# Reading a nanobody interface on a DsrE family protein

Our starting design is a 120-residue nanobody, modelled against a DsrE family protein from Kineosporia, possibly just one domain of it. Every structure and binding outcome here is a computed prediction, and none comes from an assay.

The target: MADSLVIEVTVGADAPERCNQAFTVAAAACAGGVPVEVWLSGEAAWLGLPGRAGELTLDHTTPLSELLEIVLEVGRVRVCTQAATRRGISLDDLIEPITIGGAASYVERILRDGTQVVVY

The starting nanobody: QVQLQESGGGLVQAGGSLRLSCAASGSISSSNAVGWYRQAPGKQRELLASIIGDTYTLYADSVKDRFTISRDNAKNTVYLQINSLKPEDTAVYYCNSFRGNWDSDWDDYWGQGTQVTVSS

This is the structural model for those sequences.
Amino acid sequence: MADSLVIEVTVGADAPERCNQAFTVAAAACAGGVPVEVWLSGEAAWLGLPGRAGELTLDHTTPLSELLEIVLEVGRVRVCTQAATRRGISLDDLIEPITIGGAASYVERILRDGTQVVVY
Amino acid sequence: QVQLQESGGGLVQAGGSLRLSCAASGSISSSNAVGWYRQAPGKQRELLASIIGDTYTLYADSVKDRFTISRDNAKNTVYLQINSLKPEDTAVYYCNSFRGNWDSDWDDYWGQGTQVTVSS
């Protein structure tokens, strides 16, 4: 039985449907009482900044800004170190309590027993 | 500290309705995921519906057209309206409050359950 879910989101405005779907799944897992950790890389890194999730629009779905708020309140969100560095994003730029984590931390996290991993 | 108490179960004929209540005896943040689950003898516990905040709701496919989750923040209570009941809905119904935090244990509180029995 899986104890937790890690969802890596690698797309943002460059693939809005895939991005929104990743957060839809994350929010549903939160509602289902599953510990959820979302890792943002690629263009998804921008979503860690205030207001940026609200700029992505997609019809017929829960707004991304609302889904992100749910995951921030019930789950956890982290931005990949290299994605942040490439974009000039520092910890001070991010929505509380989002943190920055590197590949070593990611590998350690996903190798914990009972972890399921999905990449979007 | 949160304690949850379910009420409103009982015996009902097929086609009938019940309203289940989950009263909290402590502070429940609107950011907690409050869910209703059920468990029939010899079966695994299954999620039926969950609510986060005032408006984000999730339903299992098997019940989404018959069950409705809602909350009354003034009474610190979450409700599950269960309509068009079938004998296969017979189970113990549980309320759960779930929340994750960075750098701490996940908060996971359960009530003791309320029996729902549907006769044909």

We number each chain sequentially, without an antibody numbering scheme. The nanobody's CDR2 lies against a helical surface, with I52 on the target's C30, A31 and V74, and Y56 on its A27 and I70. From CDR3, F98 and W106 cover the target's loop around P35, while W102 reaches toward its R76 and P97. We compare each variant with the working design, the best so far.

## I52K

For binding to the target, I52K is predicted to be severely detrimental. The isoleucine rests on the target's C30, A31 and V74, and with lysine the binder cannot be placed reliably. Burying a charge against this nonpolar patch is probably too costly.

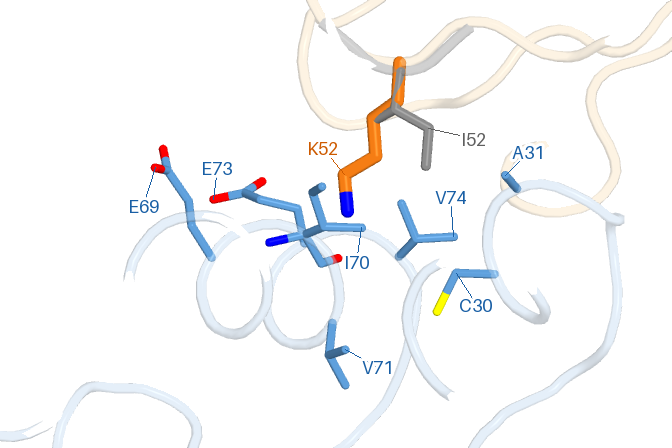
I52K, overlaid on the earlier pose near the target's C30, A31 and V74, with the old side chain gray, the new one orange and target residues blue. Here and below, any dashes link polar atoms that lie close in one sampled model; the text follows the consensus of the predictions, so the two can differ.

## F98S

With F98S in place, the modelled binder falls far short of the working design. The phenyl ring covers the target's G33, V34, P35 and V74, and serine leaves the pose uncertain. A small polar group presumably cannot replace that hydrophobic cover.

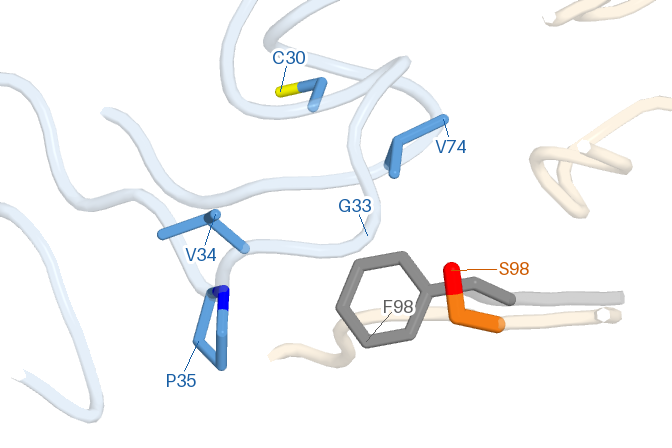
F98S beside the target's G33, V34, P35 and V74.

## G53R, F98W and G100W

As long as G53R, F98W and G100W are included, the binder is expected to outbind the working design. R53 reaches the target's I70 and forms a salt bridge with its E73, where glycine made no lasting contact. W98 now lies on the target's A31 and G33 and hydrogen-bonds to its C30 backbone, something a phenyl ring cannot do. W100 keeps the backbone bond to the target's V74 and adds contact with P35, V36, G75 and R76.

The binder's Y37 loses its hydrogen bond to the target's G32, so there is some exchange. We cannot divide the credit, and all three mutations enter the working design.

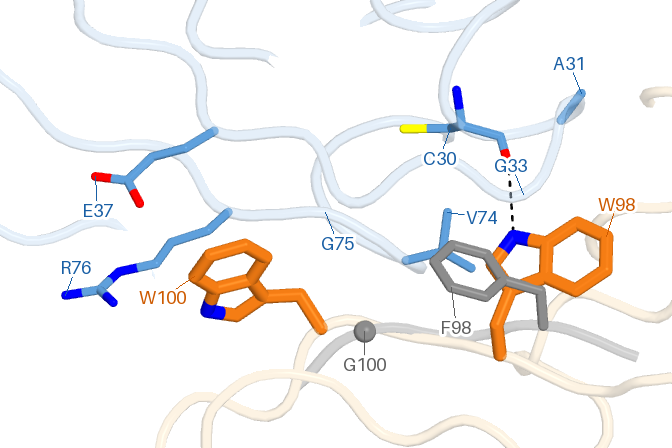
F98W and G100W among the target's C30, A31, G33, V74, G75 and R76.

## A33L, S50F, R53H and R99H

With A33L, S50F, R53H and R99H applied, predicted binding is sharply reduced, and no dependable pose emerges. The binder's A33 sits against the target's V74, and S50 bonds to its A31 backbone, so larger residues may crowd both spots. The histidines also replace two arginines that engage the target's E73.

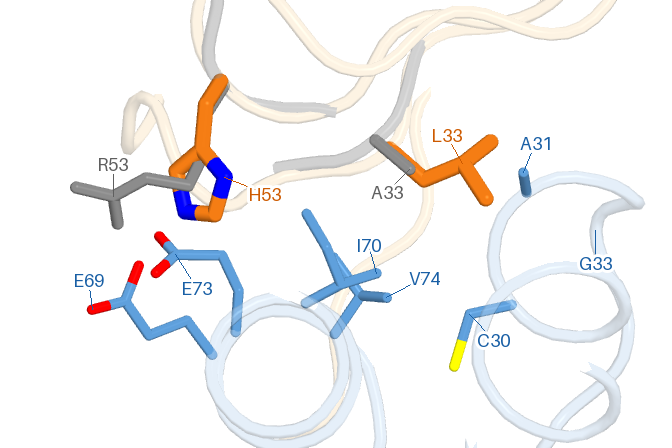
R53H and A33L, overlaid on the earlier pose near the target's A31, I70, E73 and V74.

## S31G, Y56L and D105E

S31G, Y56L and D105E together are predicted to be detrimental. G31 gives up serine's hydrogen bond to the target's E73, and E105 fails to hold aspartate's salt bridge with its R112. Where Y56 spans the target's A27, A31 and I70, leucine reaches only I70. That smaller footprint is a plausible cause, though it isn't isolated.

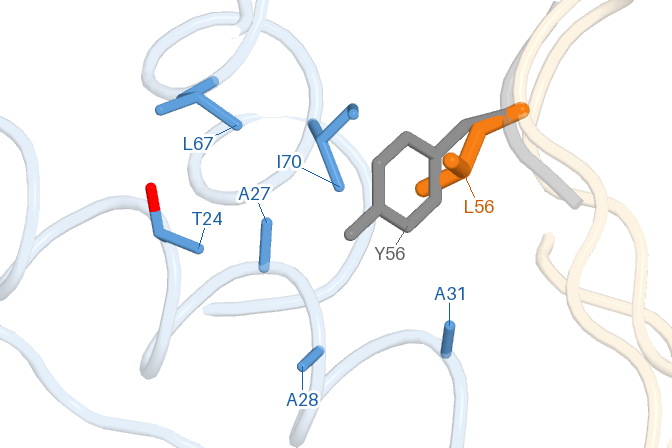
Y56L facing the target's A27, A31 and I70.

## S50Y, L58F, R99M and W106N

With S50Y, L58F, R99M and W106N in place, the binder is predicted to underperform the working design badly, and its position becomes unclear. Rings replace two residues already touching the target's A31, R99 gives way beside its E73, and the tryptophan over its G33, V34 and P35 disappears. Crowding, lost cover or both could be responsible.

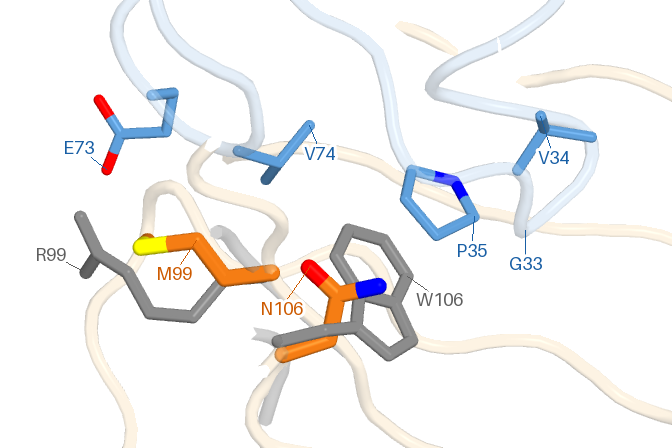
W106N and R99M, overlaid on the earlier pose near the target's G33, V34, P35, E73 and V74.

## R53A

Carrying R53A, the binder should track the working design closely in predicted binding. Alanine loses the salt bridge to the target's E73 and the contact with its I70. So that bridge appears dispensable, which suggests the earlier gain owes more to the tryptophan pair. We keep R53.

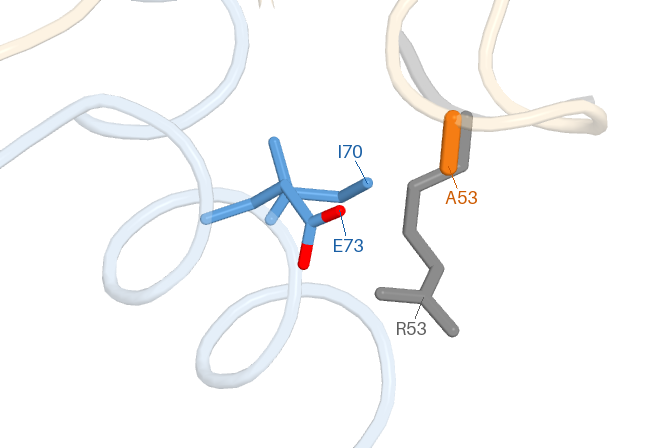
R53A near the target's I70 and E73.

## S31K, I52F and Y56A

With S31K, I52F and Y56A applied, modelled binding drops steeply, and the complex has no trustworthy arrangement. I52 by now touches the target's C30, A31, I70, E73 and V74, a space phenylalanine may overfill. Alanine removes the neighbouring tyrosine ring, and lysine replaces the serine bonded to the target's E73.

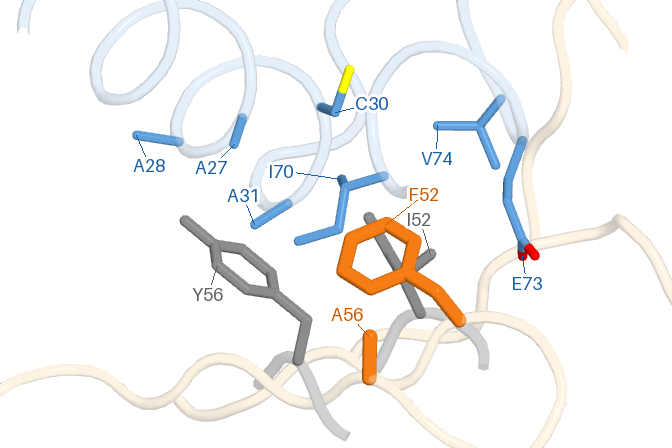
I52F and Y56A against the target's A27, C30, A31, I70 and V74.

## D105G

For predicted binding, D105G is neutral. The salt bridge to the target's R112 goes, with nothing in its place. Exposed charge pairs often contribute little because water competes for both partners, and that may apply here. D105 stays.

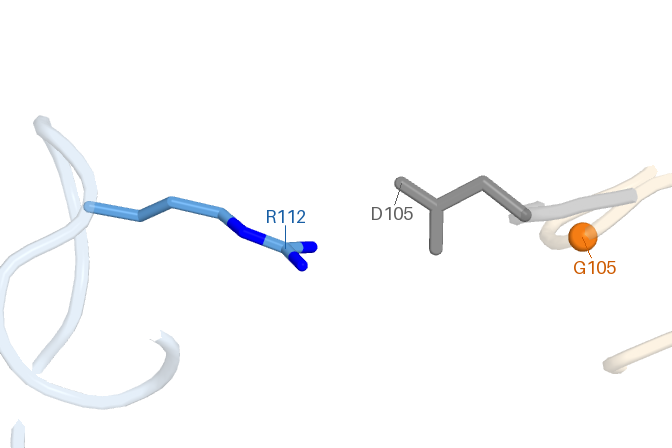
D105G near the target's R112.

## W102P

With W102P in place, the binder outperforms the working design in the prediction. The tryptophan by now only grazes the target's P97, and proline makes no persistent contact, so contacts don't explain the gain. Proline might stiffen CDR3 in a useful shape. We carry it forward.

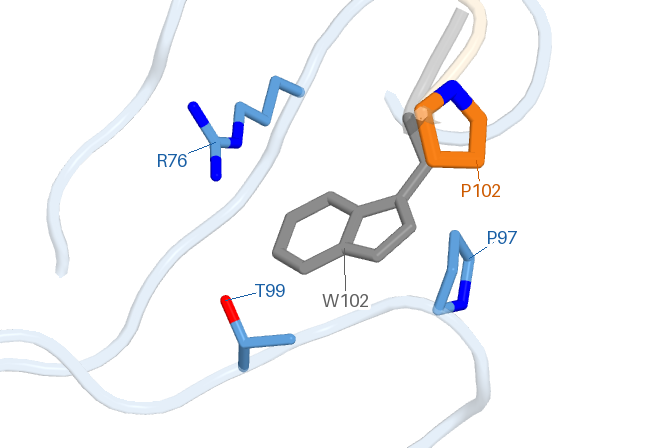
W102P near the target's R76, P97 and T99.

## S50N, I52V, Y56W and R99I

As long as S50N, I52V, Y56W and R99I are included, the binder is expected to trail the working design by a wide margin. No reliable pose remains. The three CDR2 positions all meet the target's A31, so even related side chains may upset their joint fit. The arginine that bonds to the target's E73 backbone is replaced too.

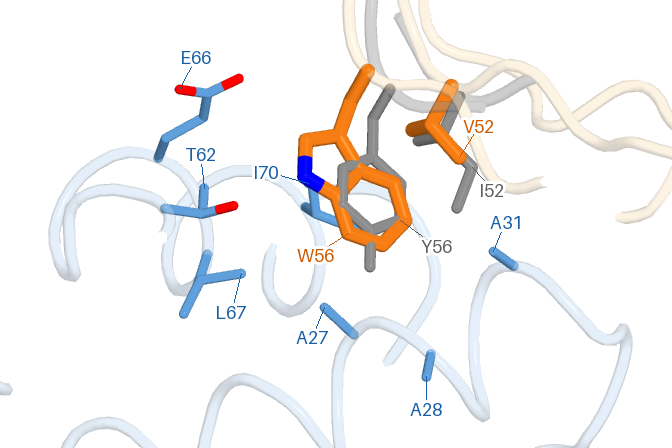
Y56W and I52V beside the target's A27, A28, A31 and I70.

## I28G, S29A, N32R and D54T

With I28G, S29A, N32R and D54T applied, predicted binding is enhanced. None of the old residues holds a lasting contact. Of the new ones, only R32 brushes the target, at E73, while the binder's S31 loses its hold on that glutamate.

Again the contacts offer little explanation. Loop shape may matter, or a more positive charge facing an acidic helix. All four mutations join the working design.

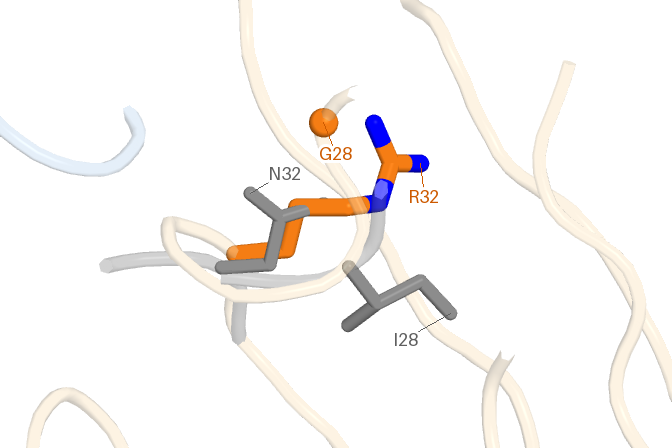
N32R and I28G, with no target residue close enough to be drawn.

## D105G on the updated design

D105G is predicted to be neutral on this background too. The bridge to the target's R112 disappears, and the binder's P102 picks up contact with the target's P97. The working design stays as it is.

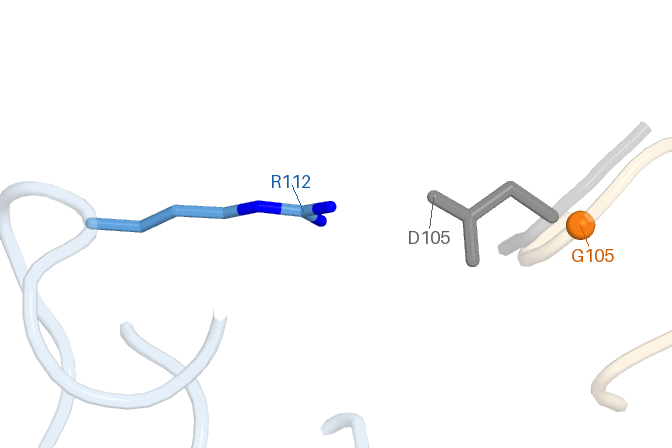
D105G and the target's R112.

## T55R, Y56N, L58Y and D105R

With T55R, Y56N, L58Y and D105R in place, the modelled binder greatly underperforms the working design. N56 retains the target's I70 but loses A27, A31 and tyrosine's hydrogen bond to the A28 backbone. Y58 still meets the target's A31, and neither arginine finds a steady partner. Losing the ring at 56 is a likely contributor, though R105 could also repel the target's R112.

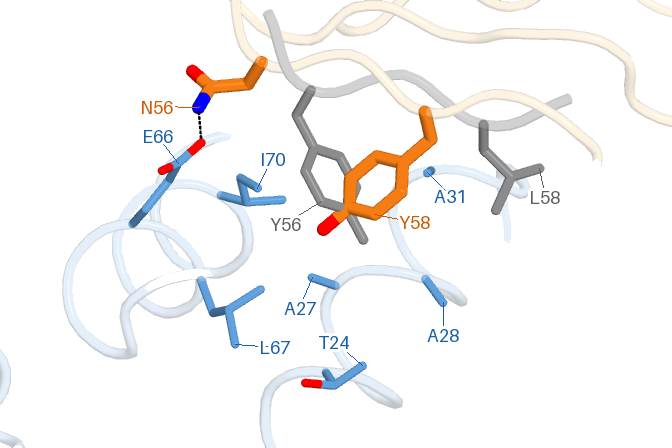
Y56N and L58Y facing the target's A27, A28, A31 and I70.

## S104G, D105G and D108N

Carrying S104G, D105G and D108N, the binder is expected to stay about level with the working design. Of the three, only D105 has a steady partner, the target's R112, and that contact goes. This stretch of CDR3 seems tolerant, and we adopt none of these mutations.

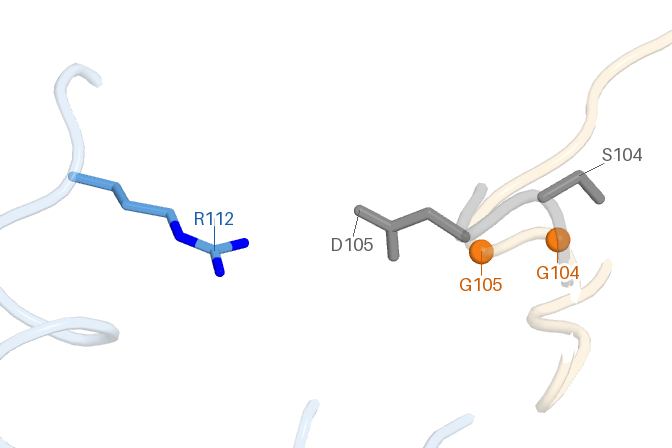
D105G and S104G near the target's R112.

## Y56L, L58Y and R99G

With Y56L, L58Y and R99G applied, computed binding is heavily reduced. L56 again holds only the target's I70, Y58 just skims its A31, and G99 hardly reaches its V74. The binder's W98 also loses contact with the target's A31, so the central patch appears to loosen as a whole.

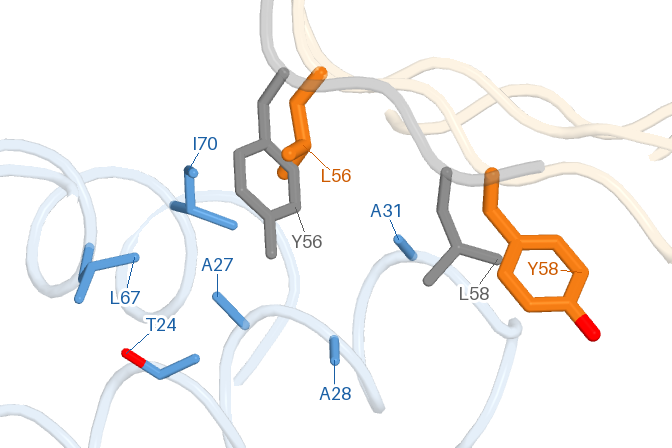
Y56L and L58Y near the target's A27, A28, A31 and I70.

## S31E, I52Y, Y56M and D105E

S31E, I52Y, Y56M and D105E are together predicted to be strongly detrimental, leaving the pose unresolved. Both CDR2 residues that span the target's A31 and I70 change shape, and E31 may bring like charge toward its E73. We cannot single out a cause.

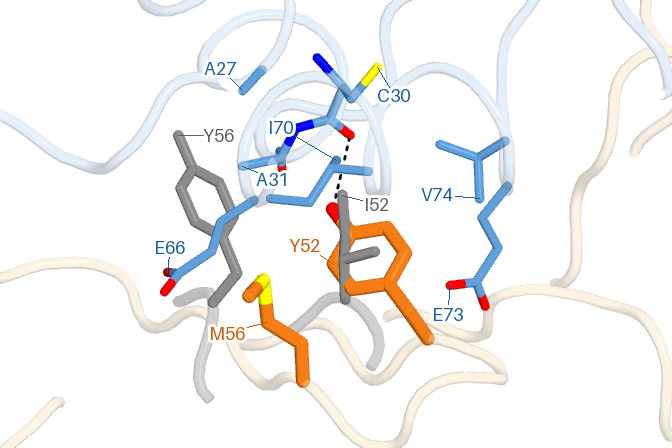
I52Y and Y56M among the target's A27, C30, A31, I70 and V74.

## What this target asks of a binder

The best design carries I28G, S29A, N32R, G53R, D54T, F98W, G100W and W102P. It is predicted to bind far better than the start, with a confidently modelled interface.

Its sequence: QVQLQESGGGLVQAGGSLRLSCAASGSGASSRAVGWYRQAPGKQRELLASIIRTTYTLYADSVKDRFTISRDNAKNTVYLQINSLKPEDTAVYYCNSWRWNPDSDWDDYWGQGTQVTVSS

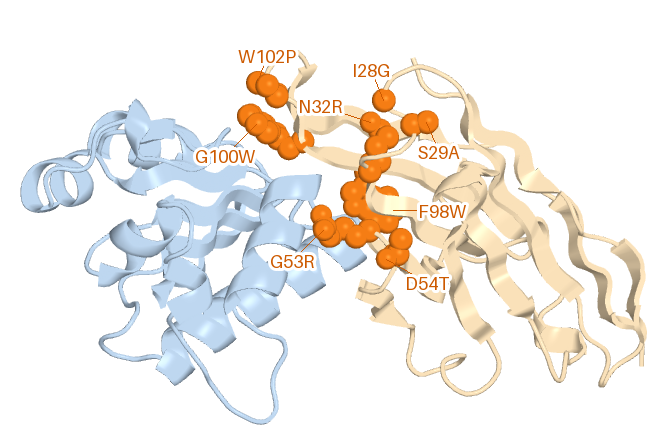
The final complex, with the target pale blue, the binder pale orange and side chains that differ from the start as orange spheres.

The predictions favor close, largely hydrophobic cover of the target's A27, C30, A31, I70 and V74. In CDR2, that means isoleucine at 52 and tyrosine at 56, whose ring spans the helical surface while it bonds to the target's backbone. Every variant replacing either fares worse, although Y56 is never changed alone.

In CDR3, they favor a large aromatic at 98, with W98 and W100 as a pair and W106 over the target's G33 to P35 loop. Proline at 102 helps for reasons the contacts don't reveal, as does the combined change at 28, 29, 32 and 54. The salt bridges from R53 and D105 each look optional.

The predictions argue against lysine at 52 and a small polar residue at 98. More tentatively, since the evidence comes from combined mutations, they also disfavor added bulk at the binder's A33, S50 and L58, and replacing its R99.